User: The target is a bacterial HEPN domain-containing protein: MTKIDVIKRWKESGRKNFDVARDMMKLGHYDWALFMGQLALEKLLKGLVVKRTGKLPPPVHNLVQLAKAARLSFDTNKTANLTTITRFHIVARYDDVKYEFYKEATESYAEKWVKIIEEYFVWIQKLY
The starting design is a 64-residue minibinder: DEDDEEEEKKFKGAAKRLLENAKDFGEEELKDAVSFLKRMADERAGNPAIVKIILDAIKELESQ

Backbone model:
């Protein structure tokens, strides 16, 4: 698989994750929507790491670390938001942490953060 | 009840889209998806039809 094919697969995978995130918002699965939104940004950033550096992306979920690996410049507000969105990667955690996140992920909480995720998805896409 | 049938249809559609999306998942992402679906089945334990839809999706993911 070529470098161009790898970059396209990361980018398309991120788009598919974000499509599922919007579906989950419509179905009322707000924690799932936030999780899929985090995955969308993660995949998009991993593809950008390959595009900008020619290297495999770090095998992590930390969006600040991935953005730095992709050689992005971003302010303290974006750093704070990426840090918060990183917390939405909940599926590899113990069940009690997942349940507490489920309770935290109210409709209004998810509406706020899915909007921020969408803005960042657009921002990162423009850097391709 | 018509409301229950509509909700089941929504879950069935979402499960289909997730399964199609999961064809692009790596091994870790497949494990994440299975774990999440197991929790969703627990959340819907009072609705056997929706639980069946979710458990069938888990079986399909695990057969990949």
């Amino acid at each position: 698989m070529t470098k161009i094919d790898v970059i396209k697969r990361w980018k398309e995978s991120g788009r598919k994750n974000f499509d599922v995130a919007r579906d989950m918002m419509k179905l009322g699965h707000y924690d799932w929507a936030l999780f899929m939104g985090q995955l969308a940004l993660e995949k998009l950033l991993k593809g950008l790491v390959v595009k900008r550096t020619g290297k495999l992306p770090p095998p992590v979920h930390n969006l600040v670390q991935l953005a730095k690996a992709a050689r992005l410049s971003f302010d303290t507000n974006k750093t704070a938001n990426l840090t918060t969105i990183t917390r939405f990667h909940i599926v590899a955690r113990y069940d009690d942490v997942k349940y507490e996140f489920y309770k935290e992920a109210t409709e209004s909480y998810a509406e706020k953060w899915v909007k921020i995720i969408e803005e960042y998805f657009v921002w990162i896409q423009k850097l391709y | 009840d018509e409301d229950d049938e509509e909700e089941e249809k929504k879950f069935k559609g979402a499960a289909k889209r997730l399964l199609e999306n999961a064809k692009d998942f790596g091994e870790e992402e497949l494990k994440d998806a299975v774990s999440f679906l197991k929790r969703m089945a627990d959340e819907r334990a009072g609705n056997p039809a929706i639980v069946k839809i979710i458990l069938d999706a888990i079986k399909e993911l695990e057969s990949q």
What is the site like?

Model: It is mostly helical, with the target's hydrophobic V20, M24, L27, W32 and F35 among charged residues such as K16, D23, D31 and R93, and H29 in a loop. The binder meets it with helices 1 and 2. All structures and binding effects here are computed and would need experimental confirmation.

User: Binder F11, in helix 1, rests against target H29. Which binds more strongly, F11G or the starting design?

Model: Neither; they are predicted to be equivalent, so F11 stays. Glycine only grazes target L27, and the binder shifts. New contacts, including binder F36 against target M24, may offset lost salt bridges to target K16 and K43.

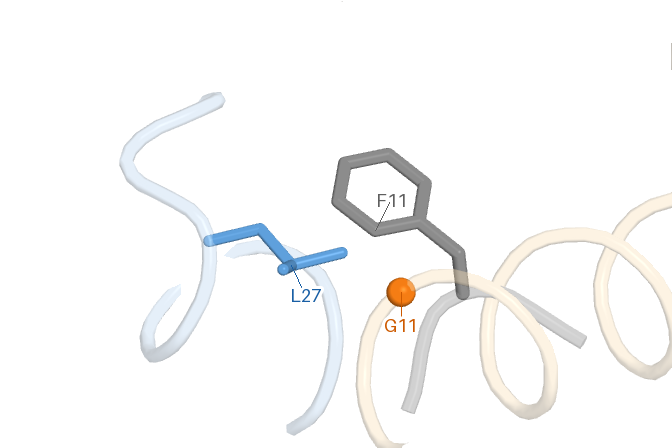
F11G near target L27, with the old side chain gray, the new residue orange and the target's residues blue. Dashes in these pictures mark polar contacts in a single prediction; the discussion ignores those that don't recur across predictions.

User: Binder E43, in helix 2, touches target Y102 and lies near the like-charged D31. Does E43F make the binder less sticky?

Model: Yes, predicted binding weakens. No reliable pose emerges to explain why, but removing the negative charge is apparently not enough to help.

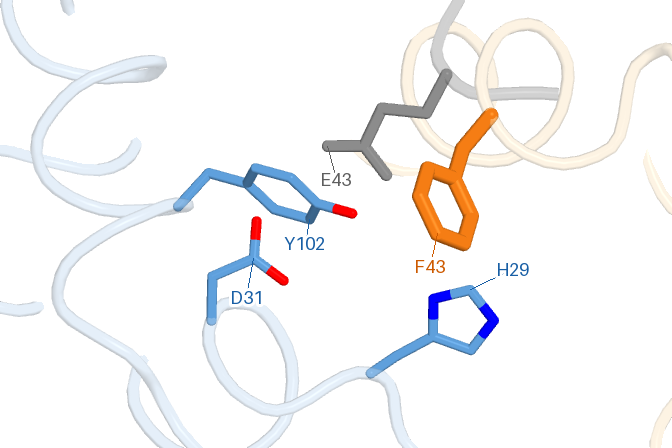
E43F with target H29, D31 and Y102.

User: Can F11W, enlarging the ring beside target H29, out-bind the starting design?

Model: No, it is predicted to tie. Tryptophan leans on target L27 instead, while binder L18 loses contact with target W32, so gains and losses may cancel.

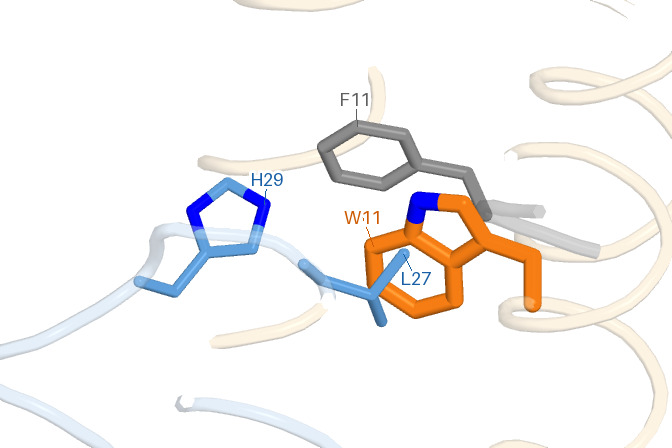
F11W with target L27 and H29.

User: Binder K10, in helix 1, lies against target L27. Does K10M improve or worsen binding?

Model: It improves predicted binding, making this the best design so far. Methionine touches both K26 and L27 of the target. Its flexible, uncharged chain probably suits the leucine and the lysine's hydrocarbon stem.

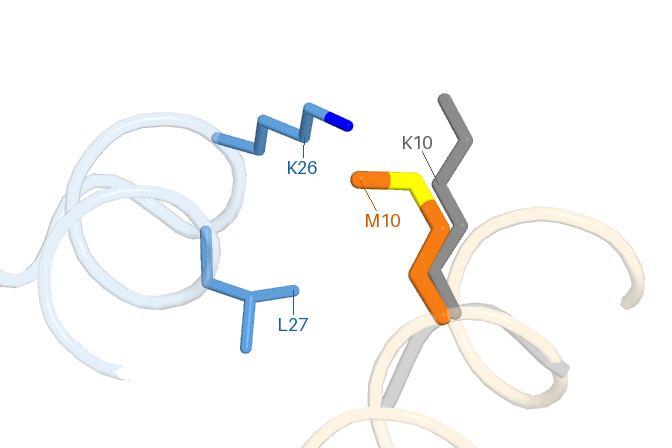
K10M with target K26 and L27.

User: Binder E43 now hydrogen-bonds to target H29 and Y102. How does E43R rank against the best design so far?

Model: The variant is predicted to be stronger and is carried forward. Arginine keeps contact with target Y102 and takes over binder R39's salt bridge to target D31, while R39 bonds to the backbone of target A92. Complementing D31's charge is the likely benefit.

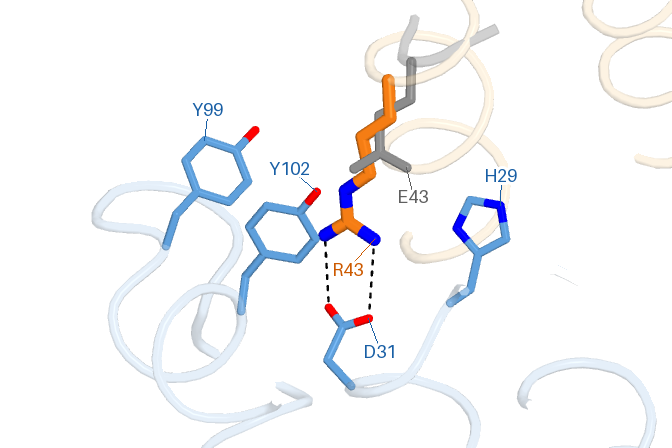
E43R with target H29, D31, Y99 and Y102.

User: Binder D24, in helix 1, forms a salt bridge with target K16. Is D24N less sticky?

Model: Yes, far less in the prediction, and it has no dependable pose. Asparagine is similar in size but neutral, which suggests that the charge matters.

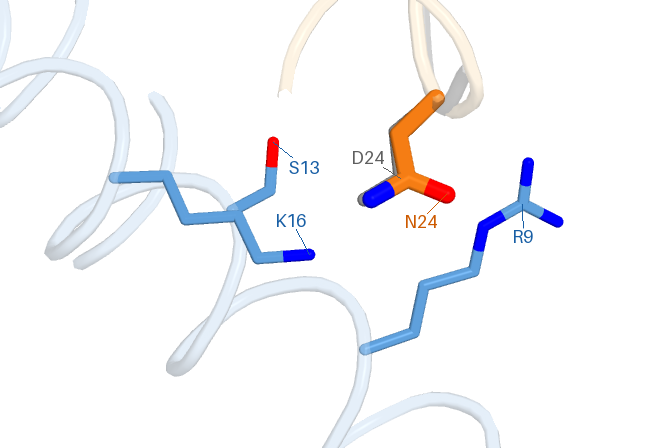
D24N with target R9, S13 and K16.

User: Binder M10 touches target K26 and L27. Can M10W out-bind the best design so far?

Model: No, it is predicted to fall far short. Its placement is uncertain, but a bulky, rigid ring may not fit where methionine can bend.

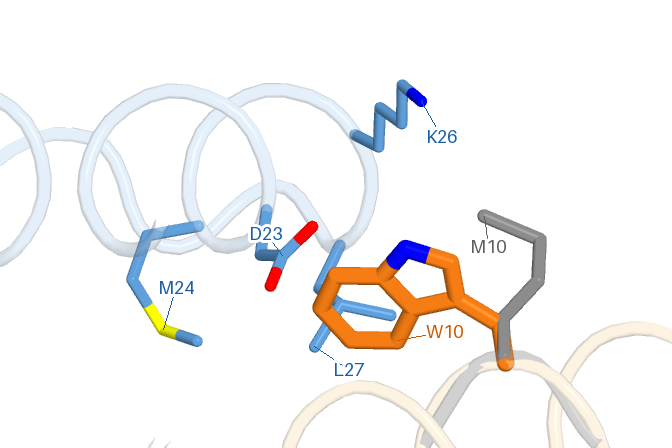
M10W with target D23, M24, K26 and L27.

User: Binder L18, in helix 1, sits against target W32. Does L18Y improve or worsen binding?

Model: It greatly worsens predicted binding. The complex cannot be modelled with confidence; tyrosine may be too large or polar for this hydrophobic spot.

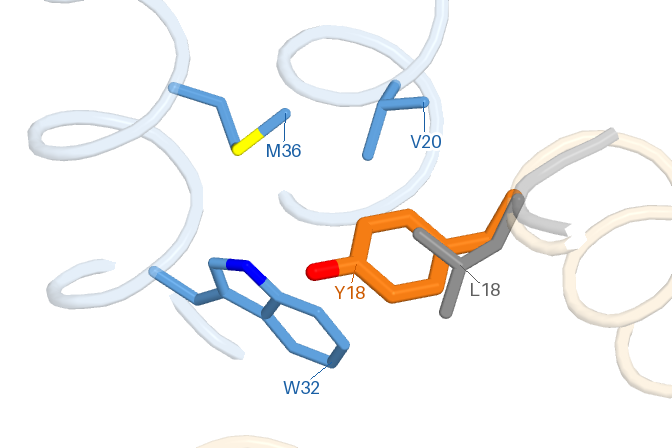
L18Y with target V20, W32 and M36.

User: Binder R43 pairs with target D31 and touches Y102. Which is stronger, R43L or the best design so far?

Model: The best design so far, by a wide predicted margin. The variant finds no convincing pose, plausibly because leucine cannot supply the salt bridge.

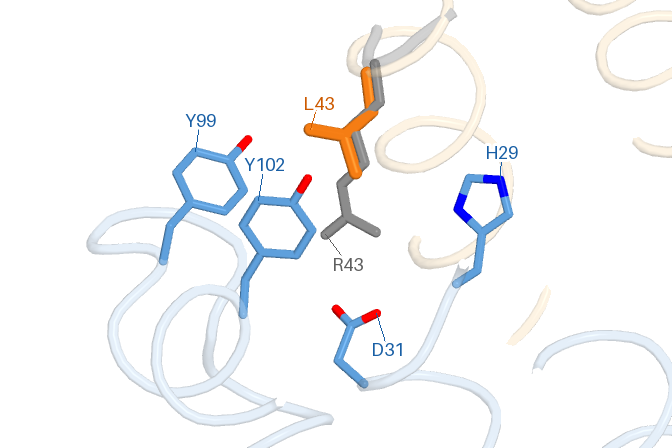
R43L with target H29, D31, Y99 and Y102.

User: Binder F11 now rests on target L27. Does F11Y make the binder less sticky?

Model: No, it is predicted to be stickier, and the swap is kept. Tyrosine retains that contact and hydrogen-bonds to target H29. Its hydroxyl may explain why it helps where glycine and tryptophan do not. Binder R43 also gains a bond to H29, and binder D24 a salt bridge to target R9.

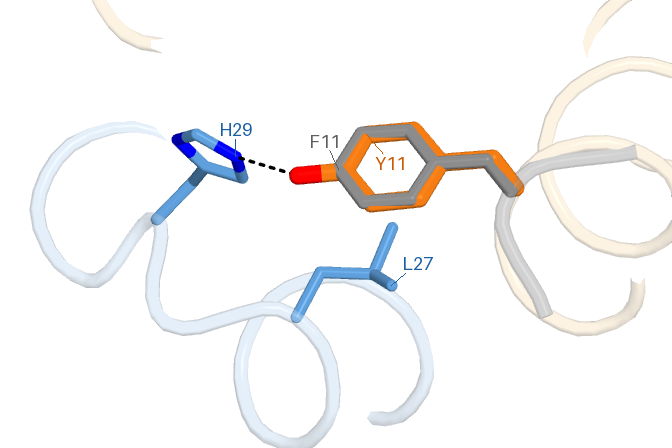
F11Y with target L27 and H29.

User: Binder K9, in helix 1, has no lasting target contact. Can K9R out-bind the best design so far?

Model: No, the prediction is a tie, so K9 stays. Arginine does not engage the target either. Binder E28 loses its salt bridge to target R93, at no evident cost.

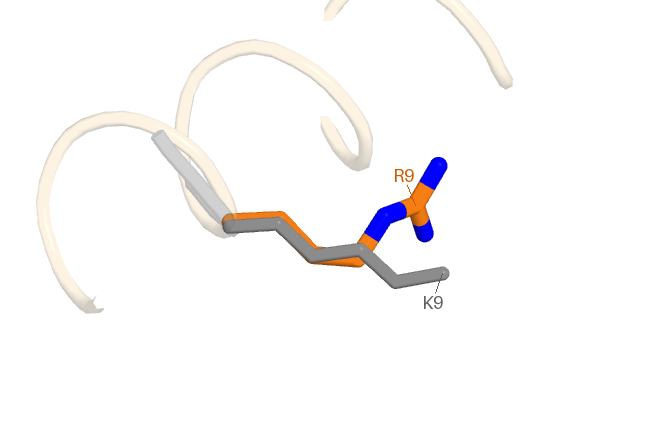
K9R, with no target residue close enough to draw.

User: Binder L18 and, in helix 2, L37 both touch target W32. Does L18Y/L37F improve or worsen binding?

Model: Predicted binding is much worse. Y18 lies against target V20 and M36 instead, and F37 makes no stable target contact. Lost packing around W32 may be responsible. L18Y also fares badly alone, so the effect of L37F is unclear.

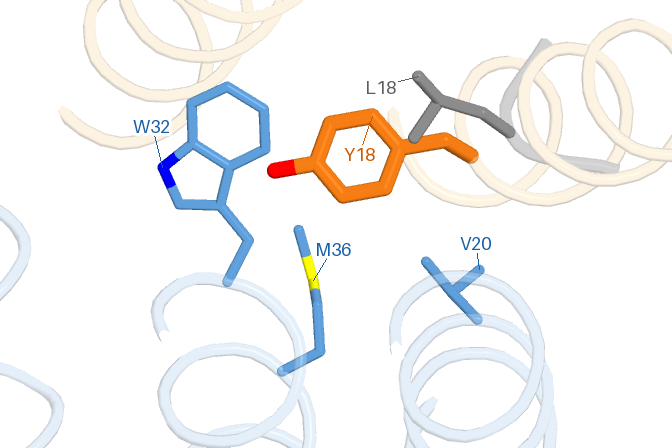
L18Y with target V20, W32 and M36.

User: Binder M40, in helix 2, nestles against target M24, H29 and W32. How does M40T rank?

Model: The best design so far is predicted to bind more strongly. Threonine keeps only H29, probably being too short to span the patch, and binder R43 loses its hold on that histidine.

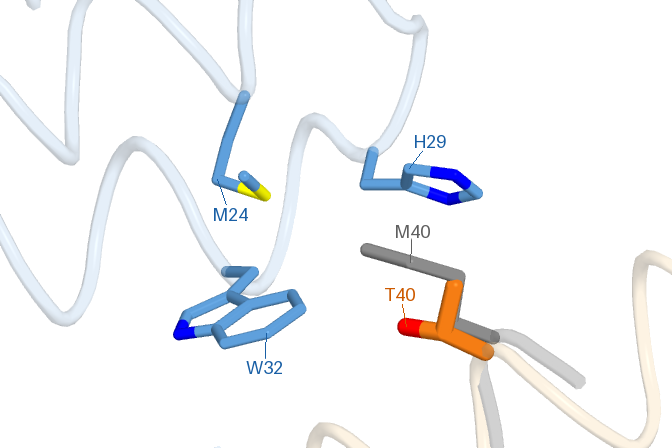
M40T with target M24, H29 and W32.

User: Binder R43 engages target H29, D31 and Y102. Is R43H less sticky?

Model: Yes, predicted binding drops sharply. Histidine merely brushes H29 and Y102, and binder R39 pairs with D31 instead. Histidine likely lacks the necessary reach and steady positive charge.

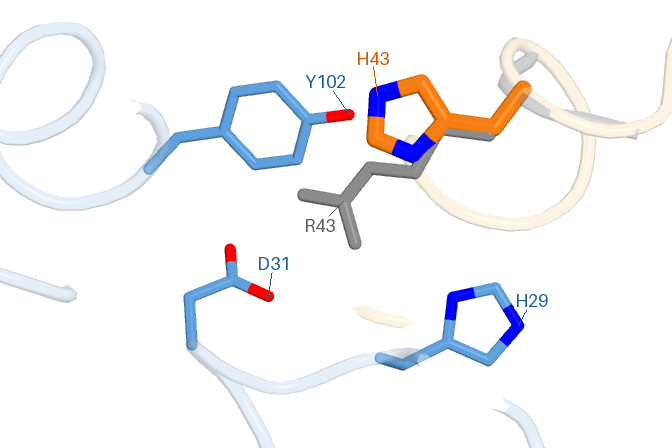
R43H with target H29, D31 and Y102.

User: Binder E20, in helix 1, and K31, in helix 2, make no consistent target contact. Can E20D/K31Q out-bind the best design so far?

Model: Yes, it is predicted to, and both swaps are kept. D20 forms a salt bridge with target K16, while Q31 remains unengaged. Binder N21 also gains a hydrogen bond to target N17. The shorter acid may be better placed for K16, but neither swap is tested alone, so the credit cannot be assigned.

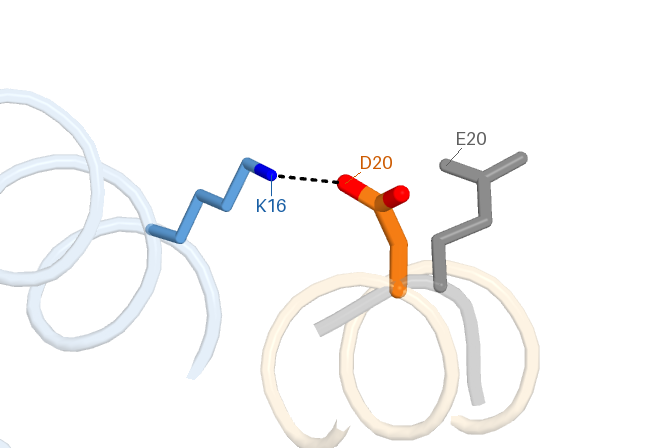
E20D with target K16.

User: Binder A33, in helix 2, just grazes target W32. Does A33N improve or worsen binding?

Model: It severely worsens predicted binding. Asparagine only skims target W32 and M36, and binder D20 loses its salt bridge to target K16. A larger, polar group probably fits poorly beside this hydrophobic surface.

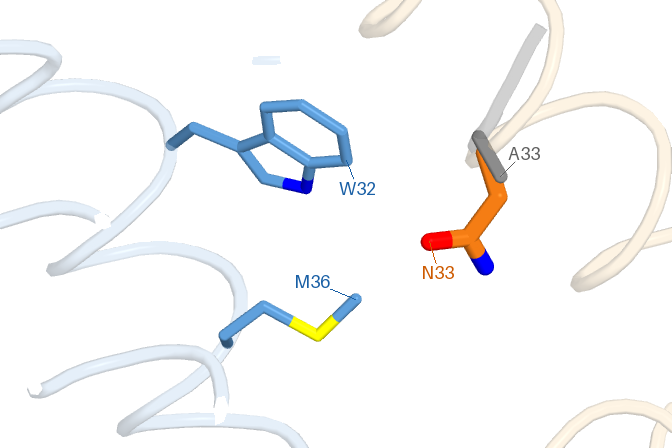
A33N with target W32 and M36.

User: Which design comes out best overall?

Model: The one carrying K10M/F11Y/E20D/K31Q/E43R, which has a confidently modelled interface and is predicted to bind far better than the start: DEDDEEEEKMYKGAAKRLLDNAKDFGEEELQDAVSFLKRMADRRAGNPAIVKIILDAIKELESQ

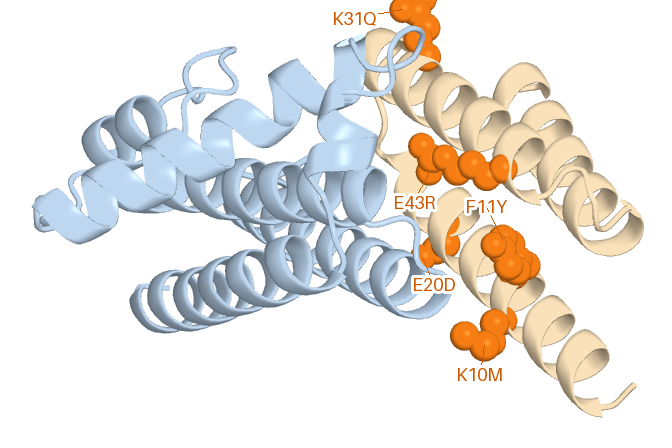
The final complex, with the target pale blue, the binder pale orange and side chains that differ from the start as orange spheres.

User: What does this target want from a binder?

Model: The predictions favor a hydrophobic center bordered by matched charges. Binder L18, F36, L37 and M40 gather around target W32, with a small alanine at 33. Flexible methionine at 10 and tyrosine at 11 cover target L27, the tyrosine also bonding to target H29.

Around that center, they favor arginine at binder position 43 for target D31, H29 and Y102, and an acid at binder position 24 near target R9. The modelled interface also pairs binder R17 with target D23, binder D20 with target K16, and binder E28 and D32 with target R93, though no swap isolates those residues.

On the binder, the predictions argue against tryptophan at 10, tyrosine at 18, neutralizing 24, a larger polar residue at 33, shortening 40, and hydrophobic residues or histidine at 43.